Interviewer: The target is a DUF6483 family protein from Massilicoli timonensis: MIRNQDDWLTGQIDTIIKLLAQLYFQDSKAITCLDESEKRNLYQEAMALMEKQAYQQLNQLLLEKAETRSKETLKLALHIYDRFNRLSDEELEKGAFSHNRLYGAVQELEKIYTNFFF

The starting binder is: SKMEYLENLWKENGLSPENARLVYKIAEKNLGPRYAGLFVLVVLKEVANSDLSDEELIKIAEEIIKKVKQ

Predicted starting complex, target first:
């Protein structure tokens, strides 16, 4: 059940997340845990939205803040998107989101942070 | 082109543009064409200003692929 036709899409999203983490932190797993200094106002706002299951609203916040191109925002965004990628589409739908929208979000994050746009 | 950009970027960092193409092909095969350009940037960040043989570069690229796929 957990591994269905969406395993391919989940894998694609995971690959983008890990490559961005490797690029900026030289560690594809650096985004798994955030330290205390990374739990600032944006993190608190993000967690409040997560608790409300406001997934698309949280996505919009993360992409808006990513325009500053800060490493701290990138790490938080990747952390949150990794958590989204572990949720079912049924759960994501509670917040008007989906793995398809998540794929678009991580692609937008890649575009913002790499300067290299294909 | 995207490949010309990557090749020039590698050259500017003291690396062979032919090796940028090699890393790109490794990434296409192992991660898919969608990620090949991003992967070339990842490897560049790892090996910039290094004096590496082709064999050493391939080994590093394959090690990063393993980390990403874990």
């Amino acid at each position: 059940m957990i591994r269905n036709q969406d395993d391919w899409l989940t894998g694609q999203i995971d690959t983008i997340i890990k490559l961005l983490a490797q690029l900026y932190f030289q560690d594809s797993k650096a985004i798994t845990c955030l330290d205390e200094s990374e739990k600032r106002n944006l993190y608190q706002e993000a967690m409040a939205l997560m608790e409300k299951q406001a997934y698309q609203q949280l996505n919009q916040l993360l992409l808006e803040k990513a325009e500053t191109r800060s490493k701290e925002t990138l790490k938080l965004a990747l952390h949150i998107y990794d958590r989204f990628n572990r949720l079912s589409d049924e759960e994501l739908e509670k917040g008007a989101f989906s793995h398809n929208r998540l794929y678009g979000a991580v692609q937008e994050l890649e575009k913002i942070y790499t300067n290299f746009f294909f | 082109s995207k490949m010309e950009y990557l090749e020039n970027l590698w050259k500017e960092n003291g690396l062979s543009p032919e090796n940028a193409r090699l890393v790109y092909k490794i990434a296409e095969k192992n991660l898919g064409p969608r990620y090949a350009g991003l992967f070339v940037l990842v490897v560049l960040k790892e090996v910039a200003n290094s004096d590496l043989s082709d064999e050493e570069l391939i080994k590093i690229a394959e090690e990063i692929i393993k980390k990403v796929k874990q």

Designer: Every structure and effect on binding here is computed rather than measured.

Interviewer: The first design is Y5F/N19D/I64F. Binder Y5 rests against target F116, I64 meets target Q22, and N19 has no stable contact. Is binding predicted to be stronger?

Designer: No, predicted binding weakens greatly, and no reliable bound arrangement emerges. Any of the three edits could be responsible, and none is kept.

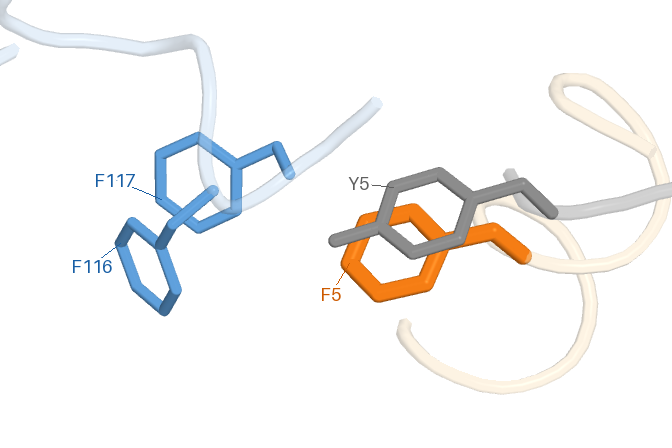
Binder edit Y5F with target F116 and F117, showing the old side chain in gray, the new one in orange and target residues in blue. The close-ups each come from a single predicted structure, whose polar contacts are dashed; some don't hold up in repeat predictions, and the text doesn't count them.

Interviewer: E46R replaces a helix 3 glutamate that only grazes target Q22 and Q26. How does it affect the favourability of binding?

Designer: Predicted favourability goes up sharply, and this becomes the parent sequence. R46 hydrogen-bonds to target Q22 and the Q26 backbone, while binder Y5 gains a hydrogen bond to the target's F117 backbone. Arginine probably supplies reach and hydrogen-bond donors that glutamate lacks.

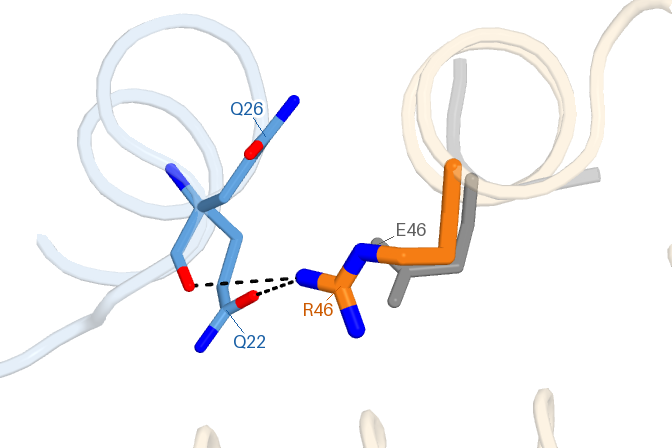
Binder edit E46R with target Q22 and Q26.

Interviewer: In the same helix, L41 lies against target F117, while L44 has no regular partner. Is binding lost with L41Q/L44P?

Designer: Yes, predicted binding declines steeply, with no dependable placement of the binder. Glutamine may spoil a hydrophobic contact and proline may disrupt the helix, but their effects aren't separated.

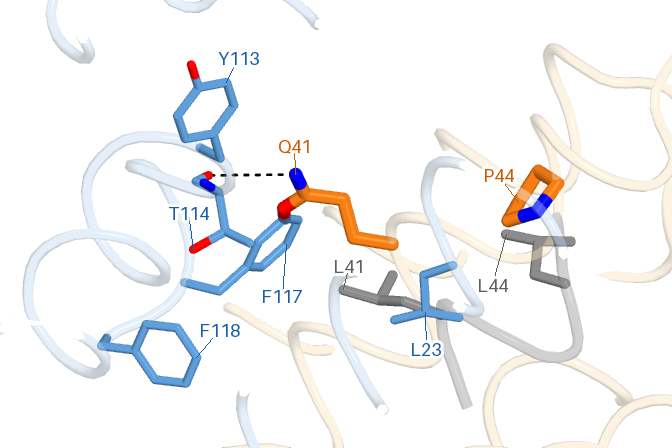
Binder edits L41Q/L44P with target L23, Y113, T114, F117 and F118.

Interviewer: L31N/R46T changes a helix 2 leucine that brushes target L19, and the arginine bonded to target Q22 and Q26. Improvement or regression?

Designer: A large predicted regression. N31 only skims target Q12, and T46 holds no lasting contact. Threonine is probably too short to replace arginine, though L31N may contribute.

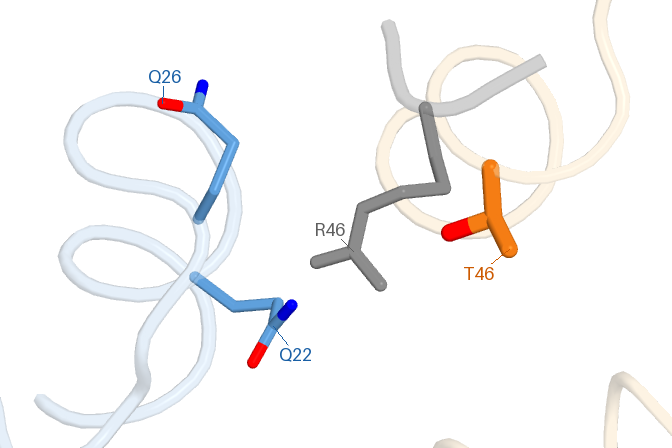
Binder edit R46T with target Q22 and Q26.

Interviewer: Y5V/N49G replaces the helix 1 tyrosine bonded to target F117 and a loop residue with no consistent contact. Does it bind more strongly than the parent sequence?

Designer: Yes, stronger binding is predicted, and both edits carry forward. V5 sits against target F118, and G49 stays unengaged. Valine may fit that ring well, or glycine may ease the loop's turn.

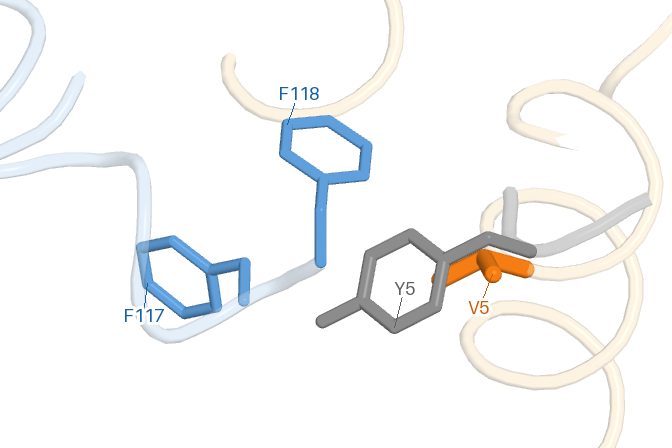
Binder edit Y5V with target F117 and F118.

Interviewer: Binder Y35 touches target Q12, T15, I16 and L19, hydrogen-bonding to Q12. Binder G37 has no stable partner, and K67 grazes target K18, Q22 and S28. How does Y35F/G37K/K67D affect favourability?

Designer: It goes up in the prediction, giving a new parent sequence. F35 keeps the packing without the hydrogen bond, and K37 finds no regular partner. D67, in helix 4, hydrogen-bonds to target Q22 and S28 and forms a salt bridge with K29. Binder R46 also renews its bonds to target Q22 and Q26. Aspartate plausibly suits this lysine-bearing patch better, but no edit can take sole credit.

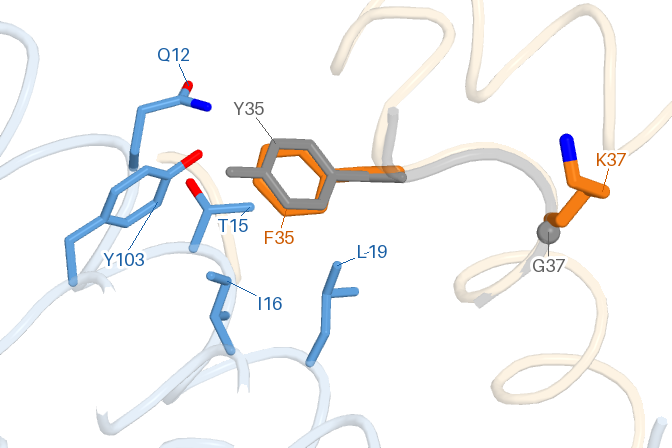
Binder edits Y35F/G37K with target Q12, T15, I16, L19 and Y103.

Interviewer: K45E reverses a helix 3 charge that lies against target L23. Is binding lost?

Designer: No, it's predicted to be preserved, and the parent sequence stays. E45 still touches target L23, suggesting that the side chain's carbon stretch matters more than its charge. The D67 bridge to target K29 disappears without evident cost.

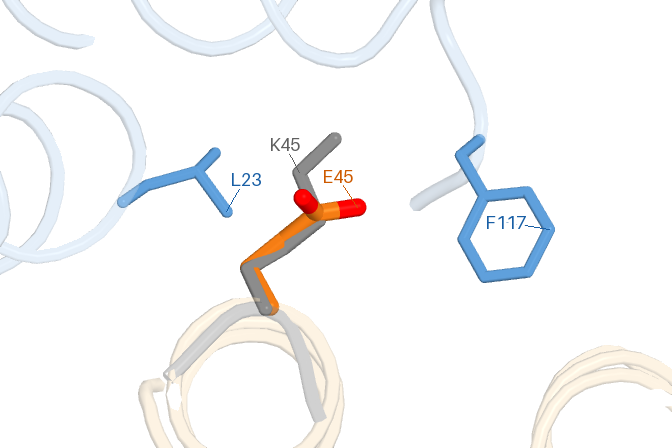
Binder edit K45E with target L23 and F117.

Interviewer: Binder R34 forms a salt bridge with target E110, L38 contacts target L19 and E110, and I64 meets target Q22. Is R34L/L38K/I64Y an improvement or a regression?

Designer: A severe predicted regression, with no trustworthy complex. Removing the salt bridge, placing a charge beside target L19 and enlarging binder position 64 are all possible causes.

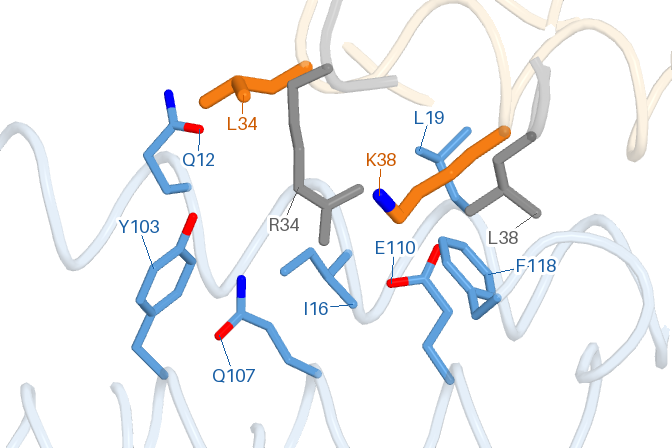
Binder edits R34L/L38K with target residues including I16, L19, Q107 and E110.

Interviewer: F35I/R46L replaces the ring lying across target Q12, T15, I16 and L19, and the arginine reaching target Q22 and Q26. Does stronger binding result?

Designer: No, modelled binding weakens. I35 loses target L19, which binder F39 now touches, and L46 disengages. Leucine cannot supply arginine's hydrogen bonds, a likely cost alongside the smaller side chain at 35.

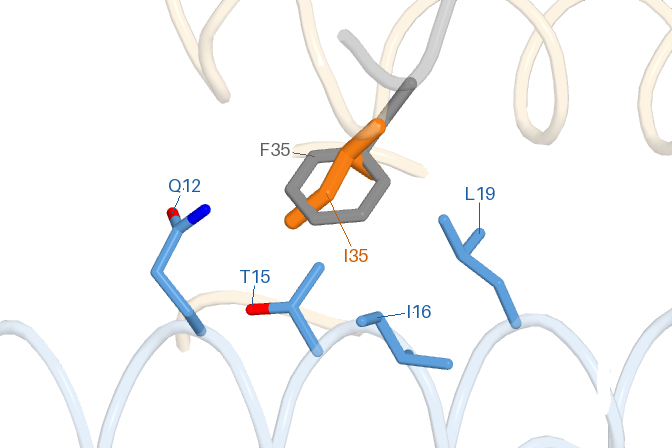
Binder edit F35I with target Q12, T15, I16 and L19.

Interviewer: A27, in binder helix 2, has no persistent target contact. What does A27G do to favourability?

Designer: It is essentially unaffected in the prediction, so alanine stays. G27 is also unengaged, which probably explains the tolerance, although binder L31 now settles against target L19.

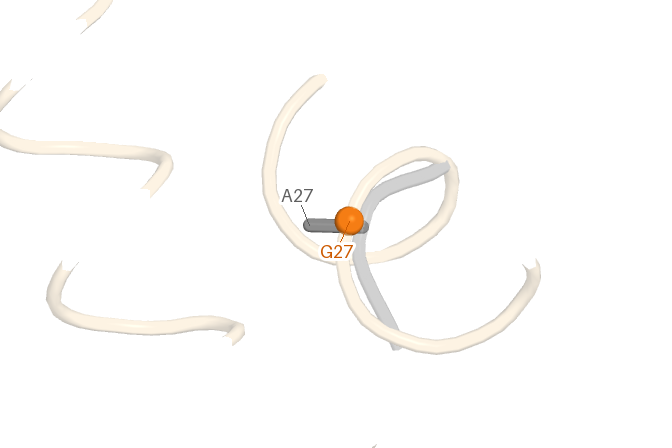
Binder edit A27G, with no target residue near enough to draw.

Interviewer: Binder L41 nestles against target L23 and F117. Is binding lost with L41S?

Designer: Yes, predicted binding declines. S41 keeps target F117 but loses L23, and binder V5 loses target F118. Serine seems too small and polar to span this hydrophobic patch.

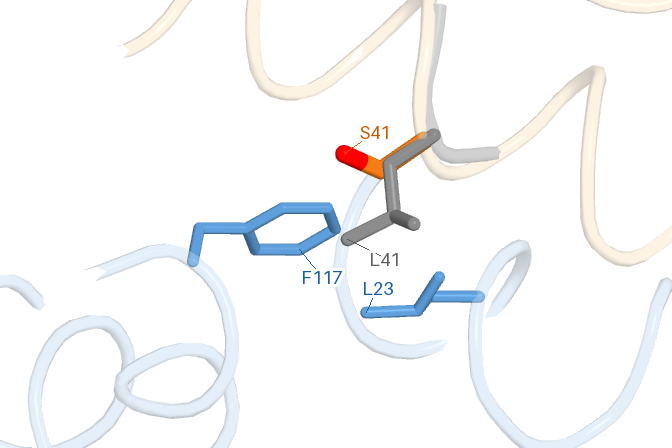
Binder edit L41S with target L23 and F117.

Interviewer: F35S/L41D/V68Q alters that same leucine, the ring spanning target Q12 to L19, and a helix 4 valine against target K18 and L19. Improvement or regression?

Designer: A large computed regression. S35 only brushes its former partners, D41 meets target F116 instead, and Q68 retains valine's contacts. Lost hydrophobic packing at 35 and 41 is a likely reason, though the edits aren't isolated.

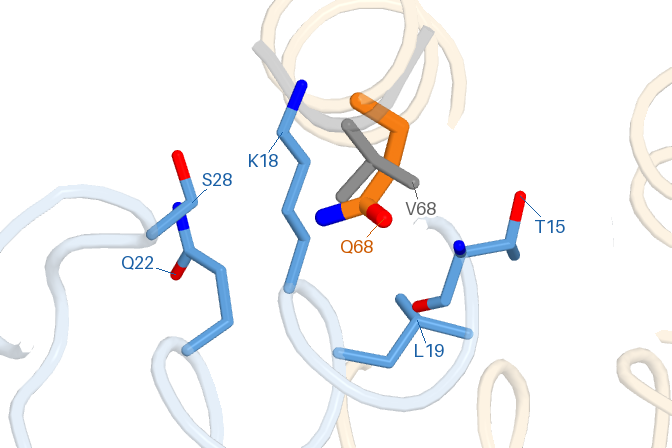
Binder edit V68Q with target T15, K18, L19, Q22 and S28.

Interviewer: L6, in binder helix 1, leans on target F118. Does L6R strengthen binding?

Designer: No, binding is expected to weaken. R6 makes no stable contact, and binder K2 also leaves target F118. Although binder K37 and L41 now reach that ring, it seems better served with a hydrophobic residue at 6.

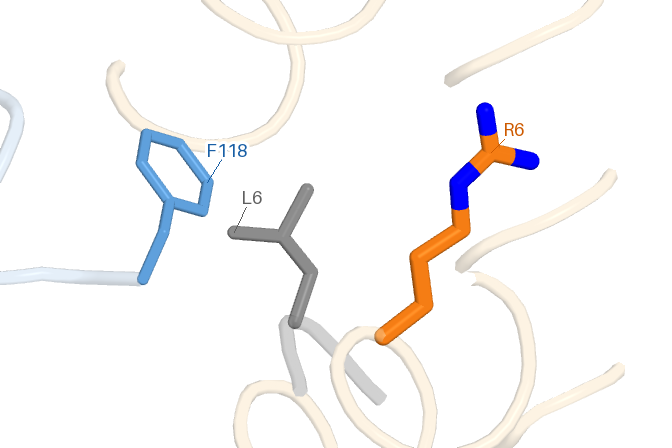
Binder edit L6R with target F118.

Interviewer: Binder V5 touches target F118, and R34 pairs with target E110. How does V5N/R34H affect favourability?

Designer: Predicted favourability goes down. N5 still touches target F118, but H34 loses the salt bridge. Histidine, shorter and mostly neutral, is probably a poor partner for glutamate, and asparagine's polarity may also cost something.

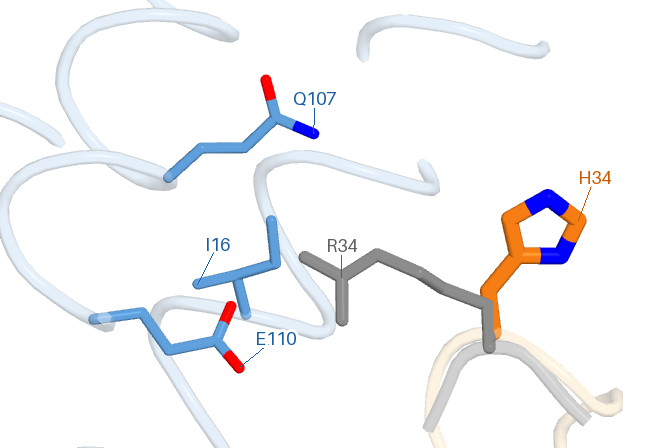
Binder edit R34H with target I16, Q107 and E110.

Interviewer: Binder V42 sits among target L19, Q22 and L23, D67 engages target Q22, S28 and K29, and Q70's backbone hydrogen-bonds to target K18. Is binding lost with V42A/D67N/Q70Y?

Designer: Yes, predicted binding declines greatly, and the binder shifts. A42 loses target L19, N67 and Y70 disengage, and binder R46 loses its hydrogen bonds. Reduced packing and lost polar links may together unseat it.

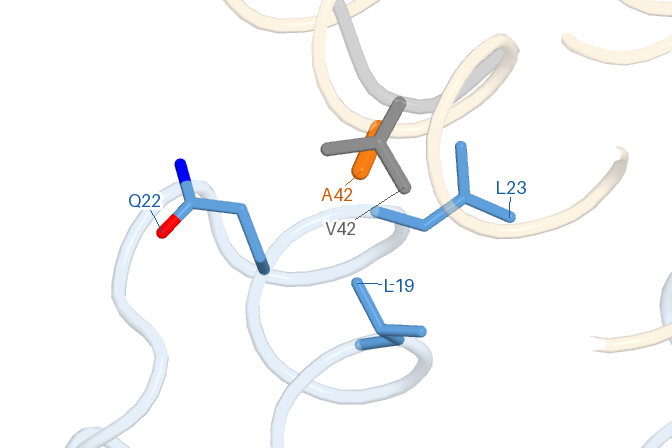
Binder edit V42A with target L19, Q22 and L23.

Interviewer: Binder K45 touches target L23, while binder E12 and I60 lack regular partners. Is E12K/K45E/I60V an improvement or a regression?

Designer: Neither; it is predicted to perform on par and isn't kept. Of the three, only E45 makes lasting contact, with target L23 and F117, again suggesting that either charge fits.

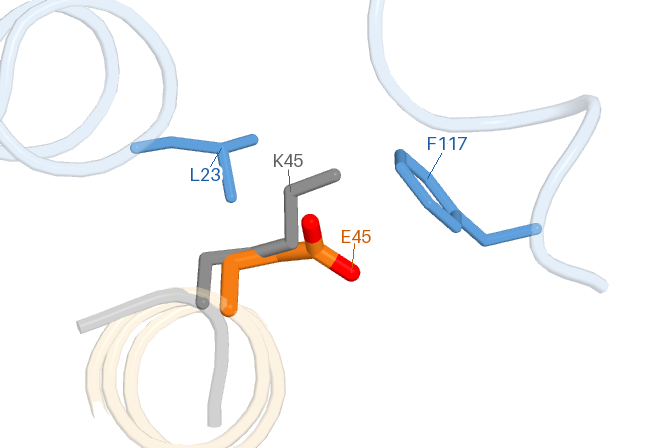
Binder edit K45E with target L23 and F117.

Interviewer: L52V/L57I changes a loop leucine and a helix 4 leucine, neither in sustained target contact. Does stronger binding result?

Designer: No; predicted binding roughly matches the parent sequence, which stays. Both replacements remain unengaged and are probably conservative enough to preserve the fold.

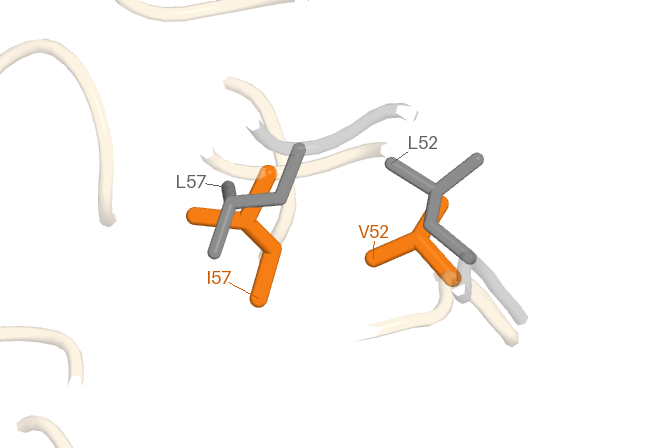
Binder edits L52V/L57I, with no target residue near enough to draw.

Interviewer: Which design is best overall?

Designer: Y5V/Y35F/G37K/E46R/N49G/K67D has a confidently modelled interface and far better predicted binding than the start: SKMEVLENLWKENGLSPENARLVYKIAEKNLGPRFAKLFVLVVLKRVAGSDLSDEELIKIAEEIIKDVKQ

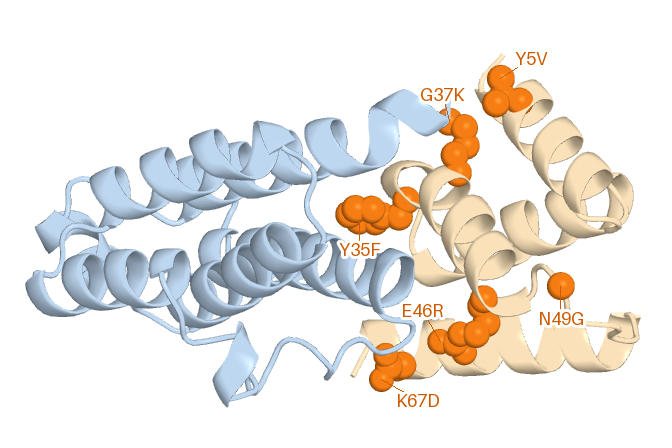
The final complex, with the target pale blue, the binder pale orange and side chains that differ from the start as orange spheres.

Interviewer: What does this target want from a binder?

Designer: The predictions favour a hydrophobic face on binder helix 3, with F35, L38, L41 and V42 covering target I16, L19, L23 and F117. Arginines flank that face: R46, the clearest single gain, donates hydrogen bonds to target Q22 and Q26, while R34 pairs with target E110. Binder position 45 accepts either charge.

On helix 1, nonpolar V5 and L6 suit target F118. On helix 4, I64 and V68 add packing around target K18, L19 and Q22, and D67 accepts hydrogen bonds from target Q22 and S28, though its bridge to K29 appears dispensable.

Single edits argue against serine at binder position 41 and arginine at 6. Combined edits suggest, less certainly, avoiding smaller residues at 35 and 42, charge at 38, replacement of either arginine, and proline within helix 3.